User: Which surface does this minibinder cover on its target, a SnoaL-like domain-containing protein from Chlamydomonadales?

Target: MESARKLAEDWVAAWNARDLDAVMSHYSPEVVFESPRVAAAFHATGGQVGSPDGVLRGLGALRQYFAQGISALPGLRLELQQVLEGPPGGWYGVQYTRETGAMVLETLRLAAAAGQAAAGEVAAAGQAEGDESGGSRSGGAGVQGRQLIVEARVFYEQVC

Starting binder: QSLLEILEELQEAVETSSEEEVKEKVEEKIEENGGEYEFVLNMMLTMPKERIKKYIEYLMDIQR

Co-folded model of the target and the binder:
């Protein structure tokens, strides 16, 4: 099972459920997110939303931007088209269509999560005991197998 | 009523009405839709009319 494709499927499902907590769970606290629409929002709102250079850093800024996007897009619906393998270093492309038919590409860099997310999980996994609890194959990849988005960049289909 | 329909009506109002009349219409649209769009539309109430026009254009653009 491809972990990047699984992540993309879950991420799309989270957006389609309008479940902001589920969406945010895929992002690292160290996330750097860039989109031309982040800059557009900044200029359109007089600085109330977004940022002037189109870059958001950290979960707080990203969550605020996504929350406003969900509110502003009541018809939002994503359909995953494909997941593309990118350069070495955990890069992937997630290509999807919007409910409007518009094609979007997001390039994502995934990295293993370390000691985060479910705080109780950290306590339970304190022994990194290899494989016994999972029973199946996941034992070797326990909690260290979870991938988080540490960098993201959004590309929208251009109209020339 | 859909947000896109609301935005189209507000866009027309921006071209034909005073800033005060536009903001009154925004408040009406928020209430008429049970507050569903308040989070998005309420920002217009603090904007001059020219910014409301740009904000509407942005909101319509991201619908695509």
């Amino acid at each position: 099972m491809e972990s990047a494709r699984k992540l993309a499927e879950d991420w799309v499902a989270a957006w389609n459920a309008r479940d902001l907590d589920a969406v945010m769970s895929h992002y690292s606290p160290e996330v750097v997110f860039e989109s031309p629409r982040v800059a557009a929002a900044f200029h359109a709102t007089g600085g109330q939303v977004g940022s002037p250079d189109g870059v958001l850093r950290g979960l707080g800024a990203l969550r605020q931007y996504f929350a406003q996007g969900i509110s502003a897009l009541p018809g939002l619906r994503l359909e995953l088209q494909q997941v593309l393998e990118g350069p070495p270093g955990g890069w992937y492309g997630v290509q999807y269509t919007r409910e409007t038919g518009a094609m979007v590409l997001e390039t994502l860099r995934l990295a293993a999560a370390a000691g985060q997310a479910a705080a109780g999980e950290v306590a339970a996994a304190g022994q990194a005991e290899g494989d016994e609890s999972g029973g199946s194959r996941s034992g070797g990849a326990g909690v260290q197998g979870r991938q988080l988005i540490v960098e993201a960049r959004v590309f929208y289909e251009q109209v020339c | 009523q859909s947000l896109l329909e609301i935005l189209e009506e507000l866009q027309e109002a921006v071209e034909t009405s005073s800033e005060e009349e536009v903001k009154e219409k925004v408040e009406e649209k928020i209430e008429e839709n049970g507050g569903e769009y308040e989070f998005v539309l309420n920002m217009m109430l603090t904007m001059p009319k020219e910014r409301i026009k740009k904000y509407i254009e942005y909101l319509m653009d991201i619908q695509r």

Expert: The site is mostly helical, with adjoining loops and a little strand. It is rich in alanine, interspersed with polar side chains such as glutamine, serine and threonine. All structures and binding effects here are computed predictions, not measurements.

User: What does Q63D do in the binder's fourth helix?

Expert: Gln63 has no assignable partners, because the starting design has no reliable placement on the target. The mutant is a poorer predicted binder. Its placement is also uncertain, so contacts offer no explanation, and the start remains the current lead.

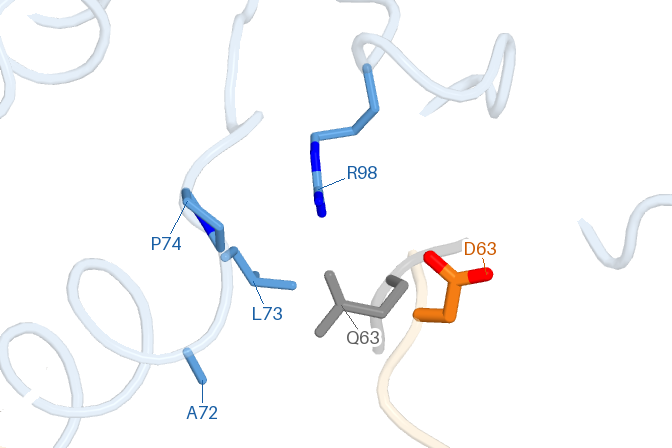
Q63D is shown with target Ala72, Leu73, Pro74 and Arg98, with the old side chain gray, the new one orange and target residues blue. The close-ups each come from a single predicted structure, whose polar contacts are dashed; the description keeps to bonds found in a majority of the models.

User: What about D61G in the same helix?

Expert: Asp61 likewise has no defined contacts. The substitution is expected to hurt and is dropped. No dependable binding mode emerges, though glycine's flexibility could weaken the helix.

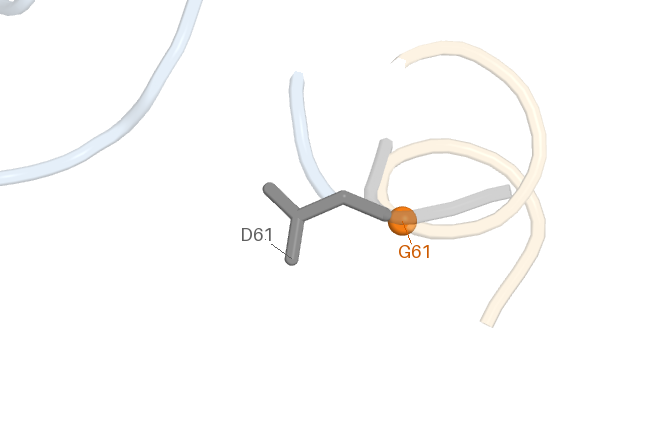
D61G is shown with the old binder laid onto the new pose and no target residue close enough to draw.

User: And I62W, next door?

Expert: What Ile62 touches is also unknown at this stage. Tryptophan is predicted to impair binding, so isoleucine stays. The modeled complex is too uncertain to say why.

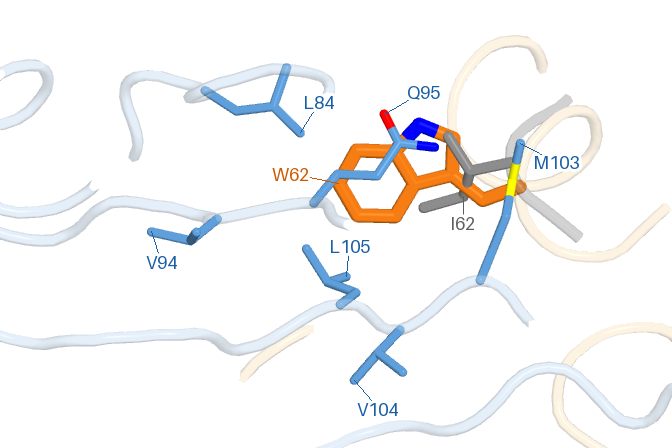
I62W is shown with target Leu84, Val94, Gln95, Met103, Val104 and Leu105, the old binder laid onto the new pose.

User: What happens with L3F, K54E and Q63N together?

Expert: Leu3 lies in the binder's first helix and Lys54 and Gln63 in its fourth, all without established partners. This mutant is a better predicted binder and becomes the current lead. It has a defined placement: Phe3 rests against target Pro74, Glu54 grazes target His43 and Ala44, and Asn63 hydrogen-bonds to the backbone of target Ala72. Aromatic rings pair well with proline, and a short amide can anchor to exposed backbone, but no single substitution can be credited.

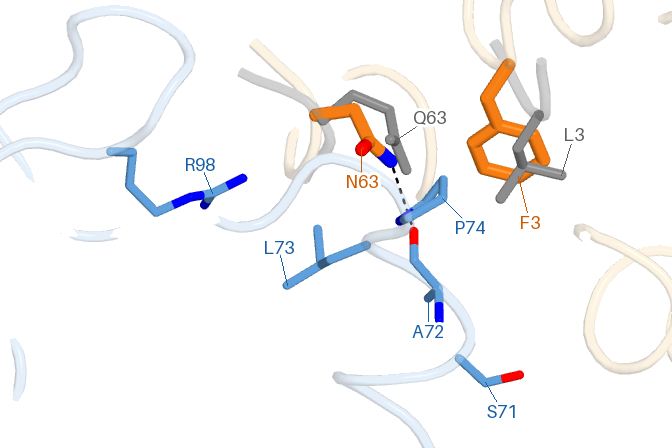
Q63N and L3F are shown with target Ser71, Ala72, Leu73, Pro74 and Arg98.

User: How does V40L fare?

Expert: Val40, in the binder's third helix, sits against target Ser71 and Ala72. Leucine is expected to hurt and is not kept. It reaches the same residues, but binder Phe39 loses its packing against target Ser71, suggesting that the longer side chain disturbs a close fit.

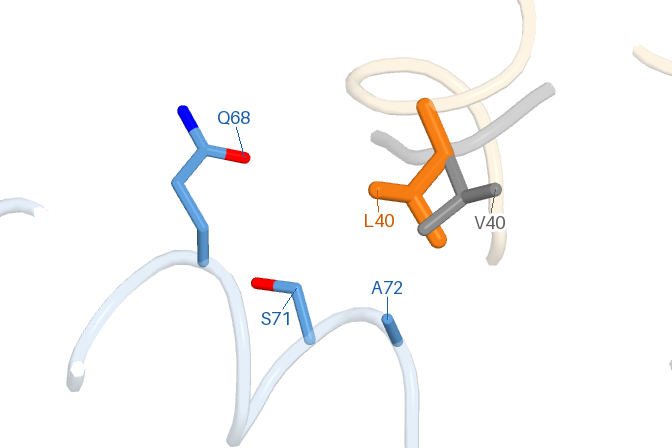
V40L is shown with target Gln68, Ser71 and Ala72.

User: What about Y55H?

Expert: Tyr55, in the binder's fourth helix, leans on target Thr45. The substitution is predicted to impair binding, so tyrosine stays. Histidine meets target Ala44 instead, while binder Asn63 gains contact with target Leu73. The smaller, more polar ring may cover this patch less well.

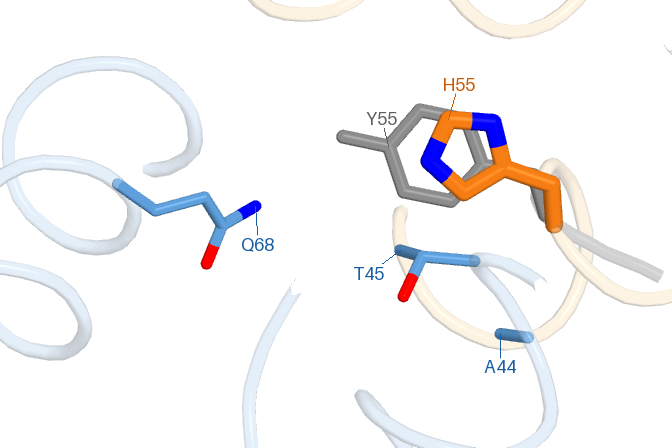
Y55H is shown with target Ala44, Thr45 and Gln68.

User: And E38D?

Expert: Glu38, in the binder's third helix, makes no lasting contact with the target. The mutant is a better predicted binder and takes over as the current lead. Asp38 has no steady partner either, so contacts do not explain the gain. One possibility is that aspartate better suits the start of this helix.

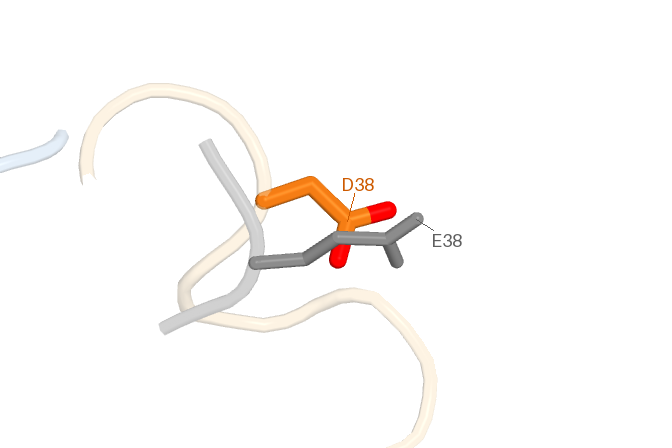
E38D is shown with no target residue close enough to draw.

User: What comes of combining Y55E, D61T and R64E?

Expert: Binder Tyr55 now covers target Ala44 and Thr45, while Asp61 just brushes target Arg37 and the terminal Arg64 skims target Thr100. The combination is predicted to impair binding severely and is discarded. The mutant has no reliable placement. Exchanging a packed aromatic ring for a charge is a plausible cause, though the substitutions are not separated here.

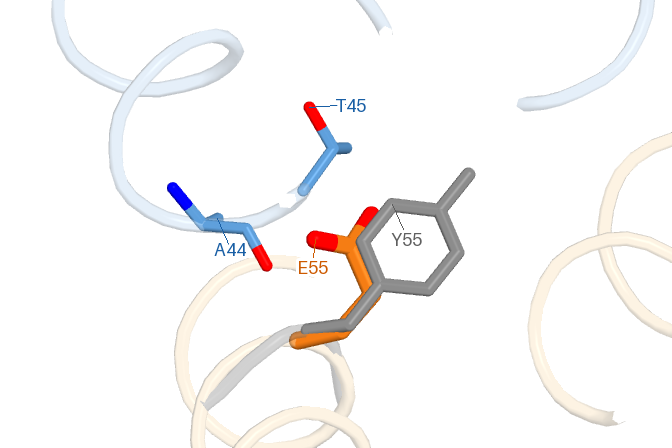
Y55E is shown with target Ala44 and Thr45, the mutant laid onto the earlier design's pose.

User: What does Y37Q do?

Expert: Tyr37, in a binder loop, lies against target Pro74. Glutamine is expected to help and joins the current lead. It only grazes target Ser71 and Pro74, but neighboring binder Glu36 gains packing and a salt bridge with target Arg18, and its backbone hydrogen-bonds to target Ser71. Removing the bulky ring may let the loop settle more favorably.

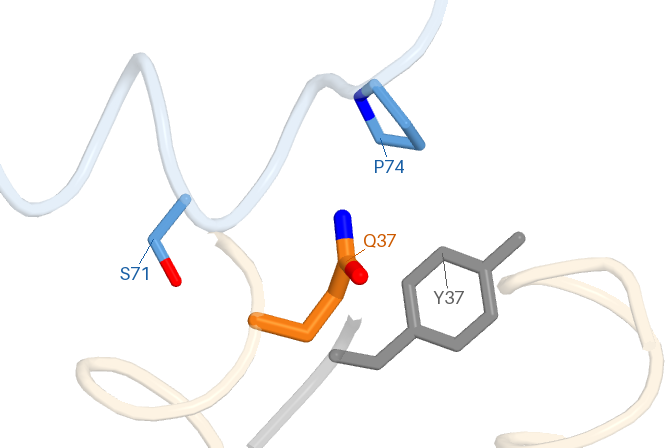
Y37Q is shown with target Ser71 and Pro74.

User: How about Y58I?

Expert: Tyr58, in the binder's fourth helix, spreads across target Ala40, Ala41 and Ala44. The mutant is a far poorer predicted binder and is set aside. Its position on the target becomes uncertain. Alanines make a low, nonpolar surface that a broad ring probably covers better than a compact, branched side chain.

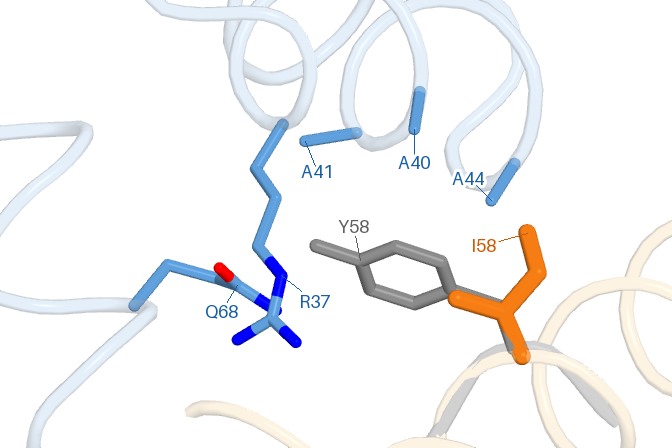
Y58I is shown with target Arg37, Ala40, Ala41, Ala44 and Gln68, the mutant laid onto the earlier design's pose.

User: And R51H, Y58K and L59V together?

Expert: All lie in the binder's fourth helix. Arg51 hydrogen-bonds to the backbone of target His43 and touches target Thr45 and Gly46, Tyr58 covers the alanine patch, and Leu59 meets target Ala72. The set is expected to hurt greatly, leaving the current lead unchanged. No trustworthy placement remains. Losing the Tyr58 ring again may contribute, but the other substitutions could too.

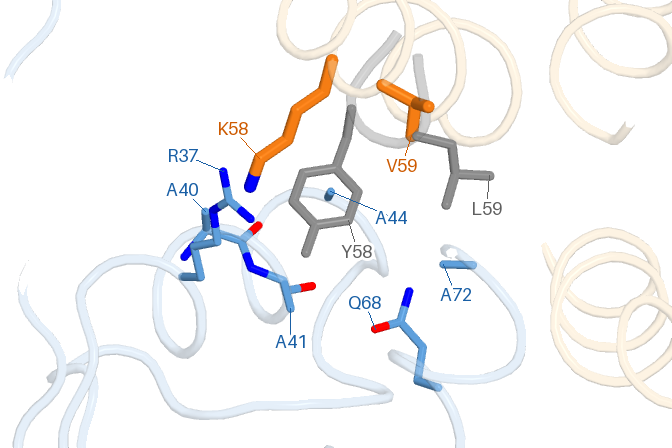
Y58K and L59V are shown with target Arg37, Ala40, Ala41, Ala44, Gln68 and Ala72, the mutant laid onto the earlier design's pose.

User: What happens with M47S?

Expert: Met47, in the loop between the binder's third and fourth helices, presses against target Thr45. Serine is predicted to impair binding sharply, so methionine stays. The mutant cannot be placed with confidence. Serine is probably too short and polar to replace methionine's packing.

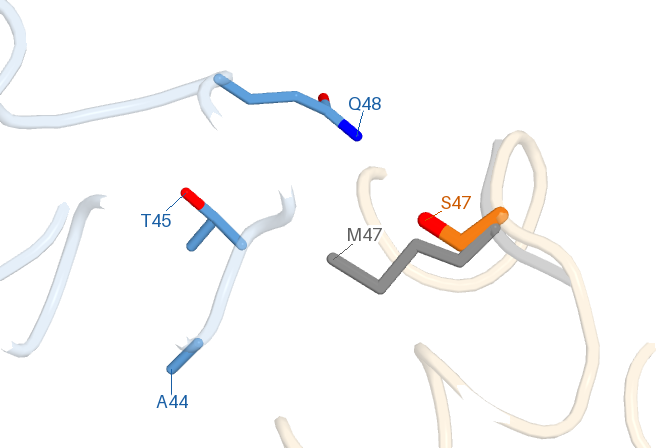
M47S is shown with target Ala44, Thr45 and Gln48, the mutant laid onto the earlier design's pose.

User: What about R51Q?

Expert: Binder Arg51 bonds to the backbone of target His43 and lies along target Thr45 and Gly46. The substitution is predicted to improve binding and is carried forward. Gln51 keeps those contacts and adds a hydrogen bond to the backbone of target Ala44. A target helix ends here, and the amide may fit its exposed backbone better than the longer arginine does.

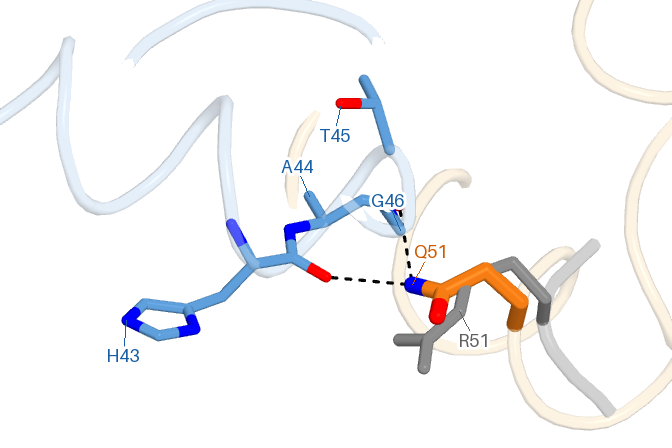
R51Q is shown with target His43, Ala44, Thr45 and Gly46.

User: How does E36G fare?

Expert: Glu36, in a binder loop, packs and forms a salt bridge with target Arg18, while its backbone bonds to target Ser71. Predicted binding is about the same, so the current lead keeps glutamate. Gly36 only brushes target Ser71, but binder Gln37 gains packing against target Pro74, and the backbone of binder Ile62 bonds to target Arg98. Either the salt bridge contributes little or these gains offset its loss.

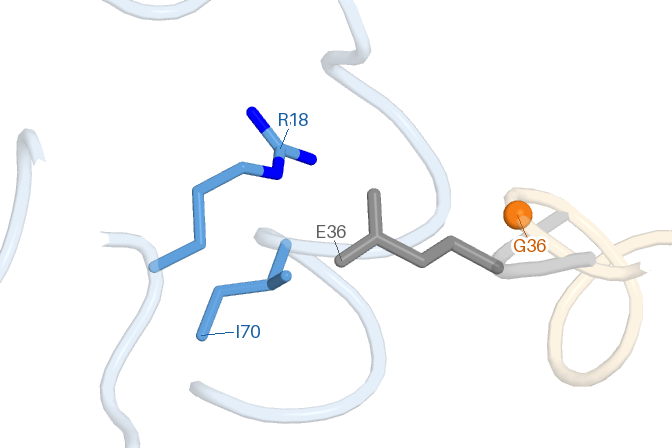
E36G is shown with target Arg18 and Ile70.

User: And F39M?

Expert: Phe39, in the binder's third helix, contacts target Ala67, Gln68 and Ser71. Methionine makes a better predicted binder, which becomes the current lead. Met39 retains target Ala67 and Gln68, and the backbone of binder Ile62 gains a hydrogen bond to target Arg98. That bond also appears with E36G without a net benefit, so an easier fit of the flexible side chain may be part of the reason.

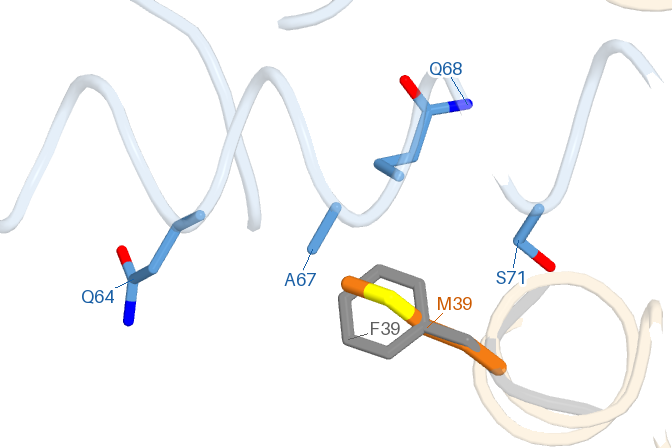
F39M is shown with target Gln64, Ala67, Gln68 and Ser71.

User: What does V40N do?

Expert: Binder Val40 nestles against target Ser71 and Ala72, its backbone now hydrogen-bonded to that serine. Asparagine is expected to hurt, so valine stays. Asn40 hydrogen-bonds to target Gln68 and Ser71, including the serine's backbone, and still touches target Ala72. Those bonds may not repay the cost of stripping water from an amide. Together with V40L, this suggests a preference for a small nonpolar side chain.

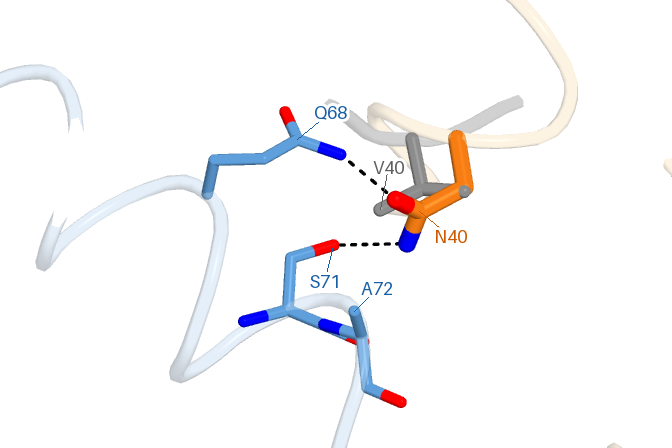
V40N is shown with target Gln68, Ser71 and Ala72.

User: How about M43K?

Expert: Met43, in the binder's third helix, lies across target Thr45, Gln48 and Val49. The substitution leaves predicted binding essentially unchanged and is not adopted. Lys43 keeps target Gln48 and Val49 but loses Thr45, and binder Leu59 loses its packing against target Ala72. Lysine's long hydrocarbon stem may partly stand in for methionine.

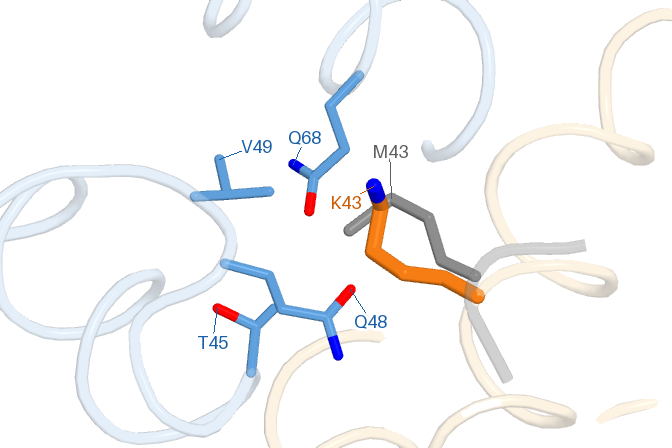
M43K is shown with target Thr45, Gln48, Val49 and Gln68.

User: And R64A?

Expert: Arg64, at the binder's C-terminus, makes only glancing contact with target Thr100. Alanine is expected neither to help nor to hurt, and the current lead stands. Ala64 touches the same threonine just as lightly, suggesting that this side chain matters little.

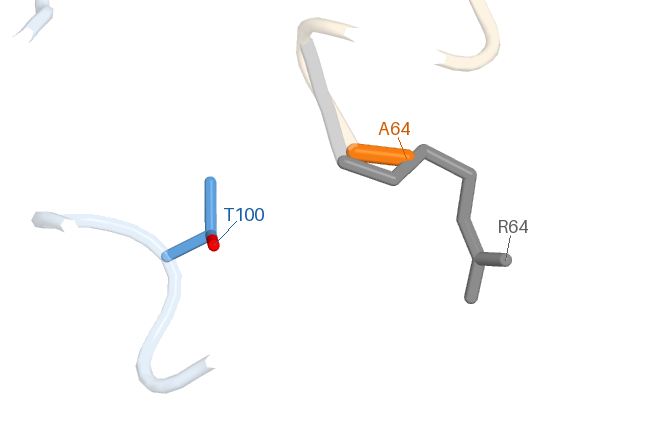
R64A is shown with target Thr100.

User: Which design comes out best overall?

Expert: The one carrying L3F, Y37Q, E38D, F39M, R51Q, K54E and Q63N. It is a far better predicted binder than the start, with a confidently modeled interface.

Its sequence is: QSFLEILEELQEAVETSSEEEVKEKVEEKIEENGGEQDMVLNMMLTMPKEQIKEYIEYLMDINR

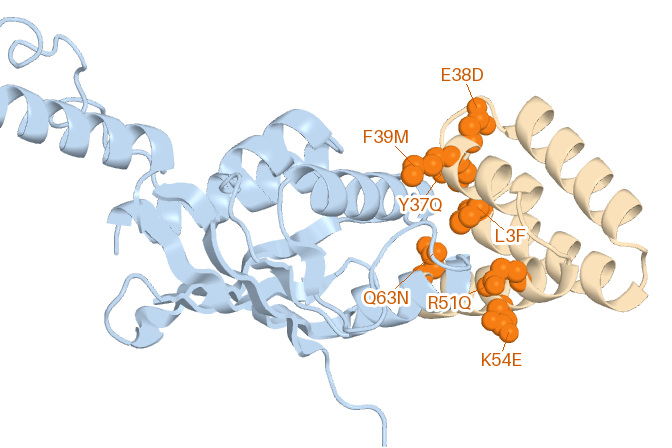
The whole final complex is shown with the target pale blue, the binder pale orange and side chains that differ from the start as orange spheres.

User: What does this target want from a binder?

Expert: The predictions favor broad or long nonpolar side chains over the target's small residues. Binder Tyr58 covers target Ala40, Ala41 and Ala44, and binder Met47 meets target Thr45. Binder Tyr55 spans target Ala44 and Thr45 while hydrogen-bonding to target Gln68. Along the target stretch from Ala67 to Ala72, they favor flexible methionine at binder position 39 and compact valine at 40. Binder Phe3, Met43, Leu59 and Ile62 extend the packing, although their individual importance is less clear and position 43 tolerates lysine.

Around this core, the predictions favor neutral amides. Binder Gln51 bonds to the target backbone at His43 and Ala44, Asn63 does so at target Ala72, and Gln37 rests on target Pro74. Binder Thr46 adds a hydrogen bond to target Gln48, and aspartate is preferred at binder position 38 despite lacking steady contact.

The predictions argue against giving up the tyrosine at binder position 55 or 58, shortening Met47 to serine, or making position 40 larger or polar, even when that adds hydrogen bonds.